Biochemist: The target is a DUF4835 domain-containing protein from Flavobacteriaceae: MNIIVSEYSGEFFKATIQVQSSRPIYGSSYSSPIYNFNDKDFTFKYLEFQNLIYNPTQYTSNLISVLAFHVYMVLGLDADSFEQNGGQEYYKQAQTILNYSQQENFKGWKLEDGLQSRFILIDNMLSTTFREYRTVIYDYHRLGLDEMSNDLKKGKDKIASSLRKV

The starting nanobody, numbered sequentially along its chain, is: QVQLVESGGGLVQAGGSLRLSCAASGSISSIIAYGWYRQAPGKQRELVAVIKSDGTTLYADSVEGRSTISSDNAKNTVYLQLSSLKPEDTAVYYCNAYKFHPVFLFPIGEYWGQGTQVTVSS

Predicted complex (target, then binder):
Amino acid sequence: MNIIVSEYSGEFFKATIQVQSSRPIYGSSYSSPIYNFNDKDFTFKYLEFQNLIYNPTQYTSNLISVLAFHVYMVLGLDADSFEQNGGQEYYKQAQTILNYSQQENFKGWKLEDGLQSRFILIDNMLSTTFREYRTVIYDYHRLGLDEMSNDLKKGKDKIASSLRKV
Amino acid sequence: QVQLVESGGGLVQAGGSLRLSCAASGSISSIIAYGWYRQAPGKQRELVAVIKSDGTTLYADSVEGRSTISSDNAKNTVYLQLSSLKPEDTAVYYCNAYKFHPVFLFPIGEYWGQGTQVTVSS
Repeated sequence: MNIIVSEYSGEFFKATIQVQSSRPIYGSSYSSPIYNFNDKDFTFKYLEFQNLIYNPTQYTSNLISVLAFHVYMVLGLDADSFEQNGGQEYYKQAQTILNYSQQENFKGWKLEDGLQSRFILIDNMLSTTFREYRTVIYDYHRLGLDEMSNDLKKGKDKIASSLRKV
Repeated sequence: QVQLVESGGGLVQAGGSLRLSCAASGSISSIIAYGWYRQAPGKQRELVAVIKSDGTTLYADSVEGRSTISSDNAKNTVYLQLSSLKPEDTAVYYCNAYKFHPVFLFPIGEYWGQGTQVTVSS
């Protein structure tokens, strides 16, 4: 995770967070990306010497909420890449974080914040709209890339067919 | 490679209705969502309605109950029907389309129209 602060005033920061994660490919020394998200709606309050505490059921700070949201997105996509629908509980926790954070006055947690908002991202991952895309995550990584060391043609064919679905 | 052209804006009296159209052309088969945004003078652009590729719709609170987003796939056109219009609905309305690669979750395209003016007189 990379945090790029663009503005600050006192204890308030306006930033962008870049979240990148990779998954190892079975039978190889290579990795493939599973998450690459540029979150531009990252404003937070931070005090020097403040303890940063994650609470899974209650809001504590927007800094922790945004970090934890993206951690659960990564865990969800990693799990989806190993097992069909494997990420479901991680996405549900990301939605819980969104629900208790949207009561605060920070951007990225509501529909109005745009098609690239954390709201739309998690709504998609838990919706029927993304059912096919979650299948593609599994097919591409587990049935495609992981198969390459065992049966190269089968792996390549599965990668190609999975990408045609999207 | 994707072009979006809005139409249907204009001057309307409060309480009236308008239907906005967004004609899409080019490489549109992989668009996962269309959105209607609006921007009033001196205000930030805000998303007001979304239609996803599976037909699912979402609405901002400010227009819920007064708007309907729909699509005609044969015409590659997305519509926003606005009713019970208020002076506060006065804005430039923009059509937006979004492609996002689900496996890598990074943008592969975001496209905007030129906008269409809606003016609601009292």

Structural biologist: Every structure and effect on binding here is a computational prediction, not a measurement.

Biochemist: Do the binder mutations V50L, Y59N, F100H and E110T compromise recognition of the target?

Structural biologist: Yes, predicted recognition suffers, so the starting design remains our reference. Binder V50 originally rests against target L115, and binder E110 hydrogen-bonds to target Q116. Disturbing either might matter, but the mutant cannot be placed reliably.

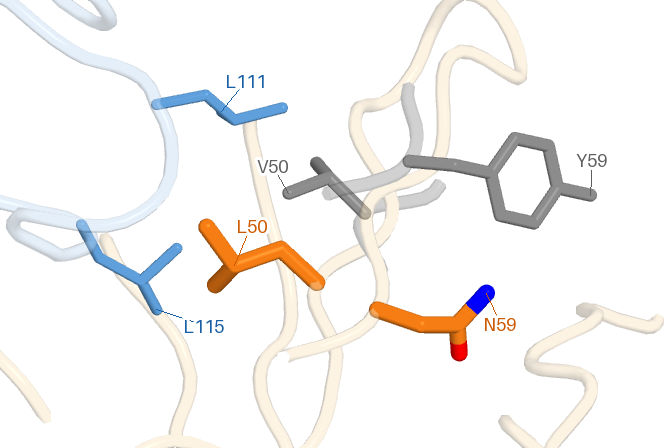
V50L and Y59N near target L111 and L115, with old side chains gray, new ones orange and target residues blue. Throughout, dashed lines are the polar contacts of just the one model drawn; the text counts only contacts that most of the models share.

Biochemist: Suppose someone swaps in G35T, V50A, S53R and Y98L. Is that an upgrade?

Structural biologist: No, a large predicted downgrade, with no dependable pose. Binder V50 and Y98 both lie against target L115, so smaller side chains may leave that leucine poorly covered.

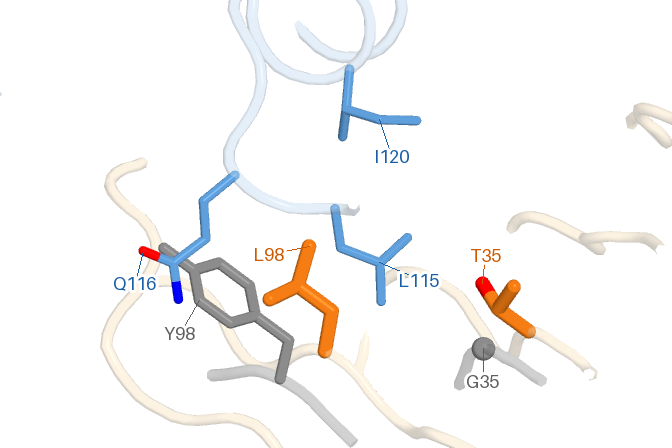
Y98L and G35T near target L115, Q116 and I120.

Biochemist: Rate K52L, Y98F and L105M as positive, negative or null for affinity.

Structural biologist: Negative, by prediction. Leucine cannot reproduce binder K52's salt bridge to target D123 or its hydrogen bond to target N124, though an uncertain pose leaves the cause open.

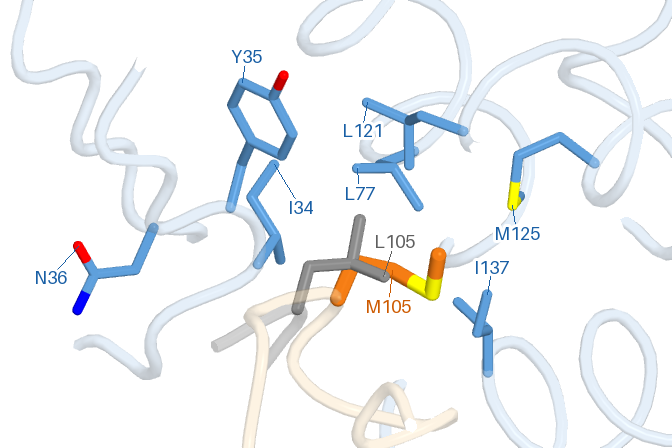
L105M near target Y35, L77, L121 and M125.

Biochemist: Do K52Y and F104T help or hurt?

Structural biologist: They help predicted binding, and this mutant becomes the reference. Binder Y52 gives up the salt bridge but keeps the hydrogen bond to target N124 and adds packing against target F130. Binder T104 largely loses touch with target P33. The aromatic contact plausibly outweighs those losses, although neither mutation is isolated.

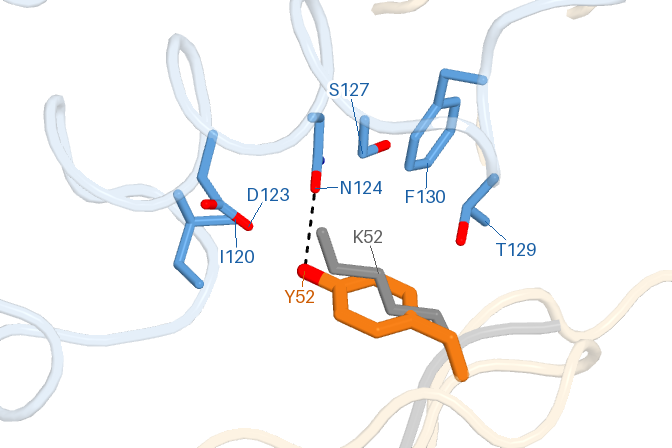
K52Y near target D123, N124, T129 and F130.

Biochemist: Do I32S, F106G and E110Q compromise recognition?

Structural biologist: No, modelled recognition improves, and all three enter the reference. Binder residue 32 loses its packing against target F130 and Y133, and binder 110 its hydrogen bond to target Q116. However, binder G106 and T104 now form backbone hydrogen bonds with target N36, while binder L105 reaches target L77. Glycine's flexibility may let this CDR3 loop settle against the target's backbone.

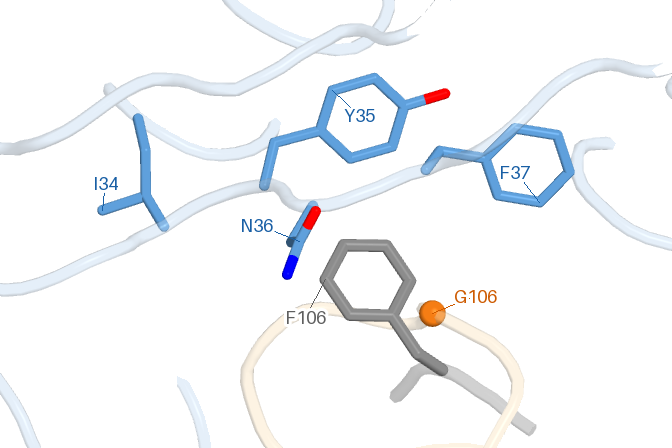
F106G near target Y35, N36 and F37.

Biochemist: Would L58V, Y98F and F100I be an upgrade?

Structural biologist: No, a steep computed downgrade. In the reference, binder L58 meets target L111, binder Y98 meets target L115 and Q116, and binder F100 meets target Y133. Trimming them all may loosen the fit, but no trustworthy pose confirms that.

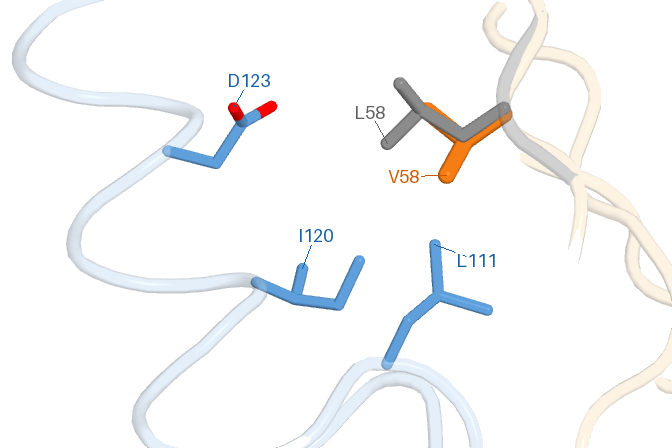
L58V near target L111, I120 and D123, with the mutant overlaid on the reference pose.

Biochemist: How do you rate G35D, Y98I, G106L and P107S for affinity?

Structural biologist: Strongly negative, the prediction says, and the placement is unclear. Binder D35 could put a charge beside the target's hydrophobic L115, while losing binder G106 could strain the backbone pairing with target N36.

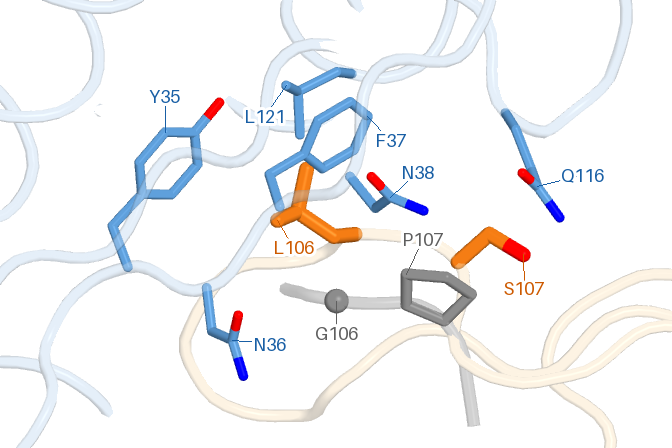
G106L and P107S near target N36, F37 and Q116, with the mutant overlaid on the reference pose.

Biochemist: Do Y52K, T56S, H101D and T104Y help or hurt?

Structural biologist: They hurt modelled binding. Binder K52 recovers the salt bridge to target D123 but lacks tyrosine's contact with target F130. Binder S56 packs less against target T129, and binder Y104 loses the backbone bond to target N36. The salt bridge apparently cannot compensate.

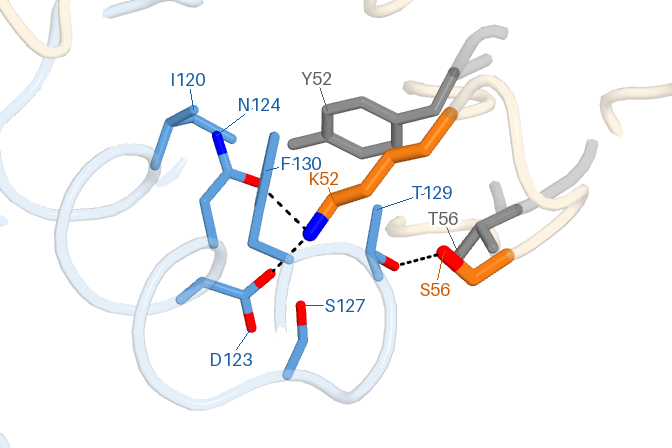
Y52K and T56S near target D123, N124, T129 and F130.

Biochemist: Do I31L, T56G, F100Y and H101D compromise recognition?

Structural biologist: No, predicted recognition improves, making this the reference. Binder F100 packs only against target Y133, whereas Y100 also reaches target N124 and F130. That may offset binder G56 losing the hydrogen bond to target T129. Binder L31 and D101 make no lasting contact, though indirect effects remain possible.

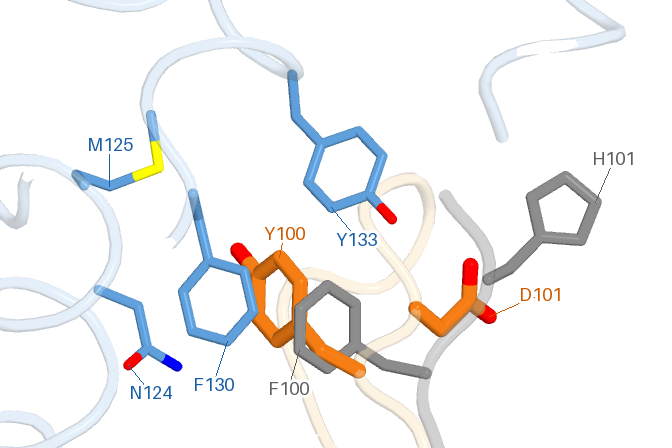
F100Y and H101D near target N124, F130 and Y133, with the earlier binder overlaid on the mutant's pose.

Biochemist: Suppose S32P, D54N, N96D and P102G go in. An upgrade?

Structural biologist: No, a predicted downgrade. Binder P32 lets go of target F130, and binder N54 lacks aspartate's hydrogen bond to target T129. The binder also shifts, drawing its Y100 off target N124 and Y133, perhaps because the loop is looser without proline 102.

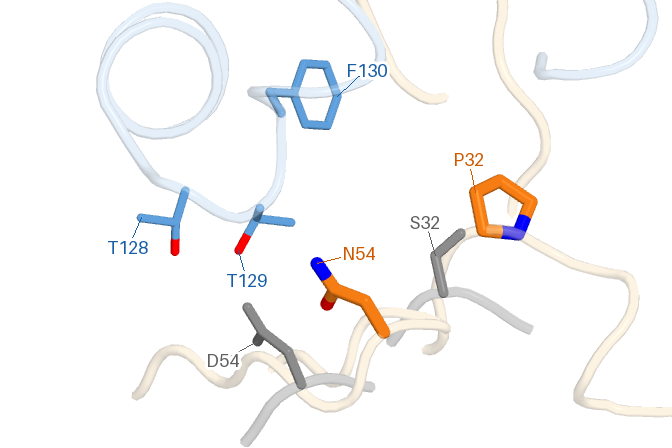
D54N and S32P near target T128, T129 and F130.

Biochemist: Rate Y52E, L58M, Y98S and T104D for affinity.

Structural biologist: Very negative, as computed. The binder loses the rings that cover target F130 and L115, a plausible cause, although no reliable arrangement emerges to inspect.

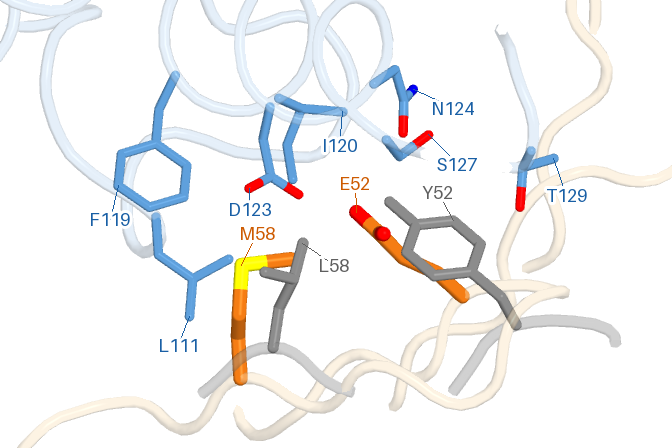
L58M and Y52E near target L111, D123, N124 and T129.

Biochemist: Do Y52R, T104D, P107A and Q110M help or hurt?

Structural biologist: They hurt predicted binding badly. Binder R52 forms a salt bridge with target D123 but leaves target F130, and binder A107 loses proline's packing against target L115 and Q116. The pose moves, separating binder Y100 from target Y133. New polar contacts seem a poor exchange for this packing.

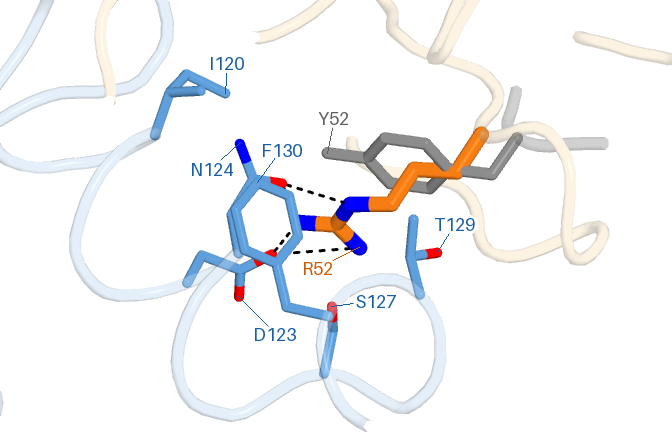
Y52R near target D123, N124, S127 and F130.

Biochemist: Do S32H, D54I, Y98D and P102S compromise recognition?

Structural biologist: Yes, severely, in the model. Binder I54 trades a hydrogen bond to target T129 for packing against target F130, while binder S102 only grazes target Y133 and V166. The binder repositions and its Y100 leaves target N124 and F130, suggesting wider disruption of this patch.

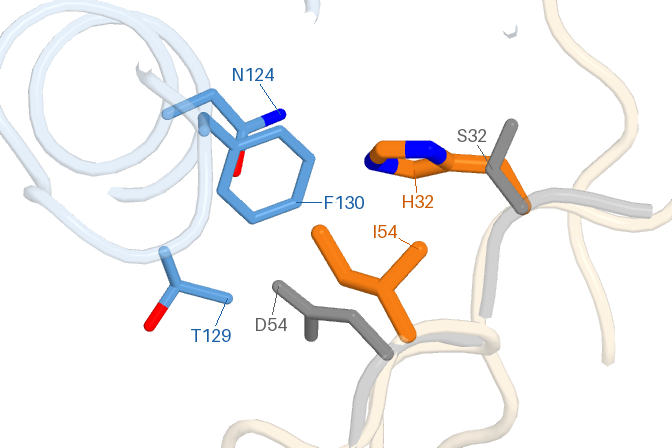
D54I and S32H near target N124, T129 and F130, with the reference overlaid on the mutant's pose.

Biochemist: Would swapping in L58R, Y100I and L105Y be an upgrade?

Structural biologist: No, a downgrade is expected. Binder R58 gains a salt bridge to target D123, and binder Y105 extends to target M73, L77 and Y133. Binder I100 loses target N124 and the pose changes, but given those gains, the contacts don't readily explain the result.

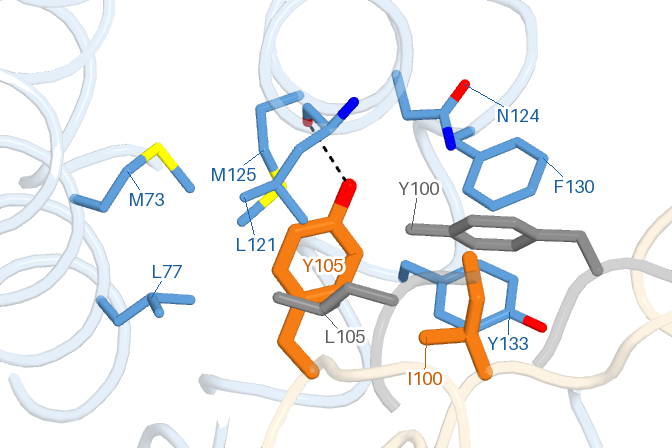
L105Y and Y100I near target M73, L77, N124 and Y133.

Biochemist: Are S32L, Y52E and Y98E positive, negative or null for affinity?

Structural biologist: Sharply negative, by prediction, with no credible pose. Glutamates probably make poor substitutes for tyrosines beside the target's nonpolar F130 and L115, and binder E52 might also repel target D123.

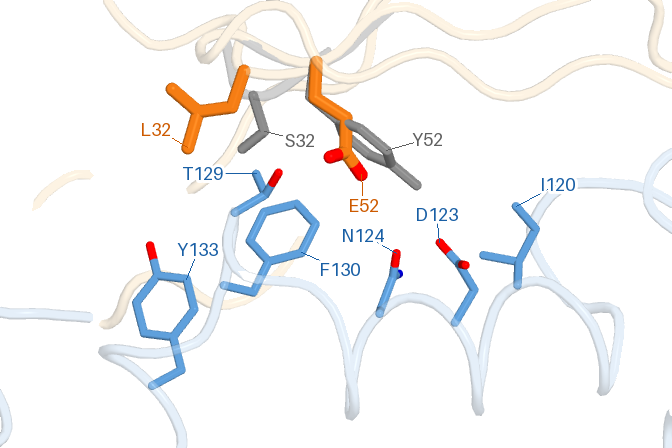
Y52E and S32L near target D123, F130 and Y133, with the mutant overlaid on the reference pose.

Biochemist: Do Y52R, L58R and Y100D help or hurt?

Structural biologist: They hurt computed binding. Binder R58 pairs with target D123, but binder R52 merely brushes target N124 and F130, and binder D100 makes no stable contact. Losing both rings from that surface likely costs more than the charge pair returns.

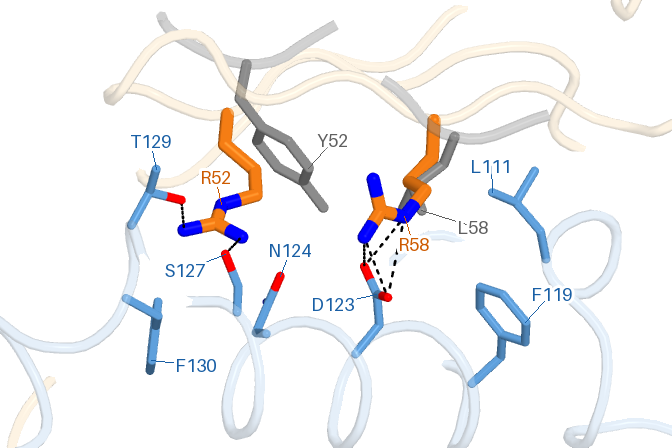
Y52R and L58R near target L111, D123, N124 and F130.

Biochemist: Do Y98F, Y100F and G106Q compromise recognition?

Structural biologist: Yes, predicted recognition weakens. Binder F98 still meets target L115 and binder Q106 gains target F37, but binder F100 loses target N124, and binder S32 leaves target F130. The tyrosine hydroxyls or glycine's flexibility may matter; this mutant cannot distinguish them.

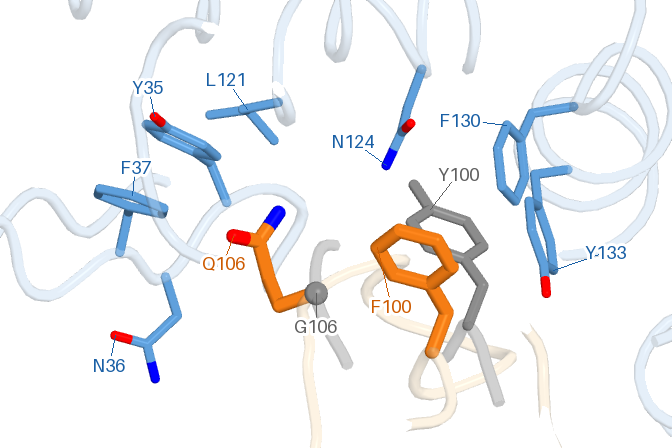
Y100F and G106Q near target F37, N124, F130 and Y133.

Biochemist: Which design is best overall?

Structural biologist: The one carrying I31L, I32S, K52Y, T56G, F100Y, H101D, F104T, F106G and E110Q. It is predicted to be far better than the start, with moderate confidence in its interface: QVQLVESGGGLVQAGGSLRLSCAASGSISSLSAYGWYRQAPGKQRELVAVIYSDGGTLYADSVEGRSTISSDNAKNTVYLQLSSLKPEDTAVYYCNAYKYDPVTLGPIGQYWGQGTQVTVSS

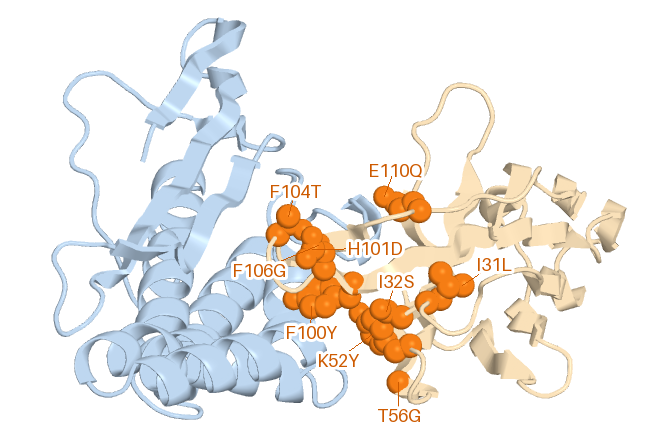
The whole final complex, target pale blue and binder pale orange, with side chains that differ from the start as orange spheres.

Biochemist: So what does this target want from a binder?

Structural biologist: The predictions favor tyrosines at binder 52 and 100, offering rings and polar tips to the target surface around N124, F130 and Y133. Nearby, binder D54 hydrogen-bonds to target T129, and binder P102 rests against target Y133 and V166.

The target's L111 and L115 appear to want hydrophobic or aromatic cover, supplied by binder Y37, L47, L58, Y98 and P107, while binder L105 sits against target Y35, L121 and M125. Small residues at binder 32, 104 and 106 accompany the gains.

The predictions argue against charges at binder 52, 98 or 100, and against sacrificing packing for a salt bridge to target D123. Every mutant replacing binder Y98 fares worse, even with phenylalanine. Because the mutations always come in groups, each of these preferences remains an inference.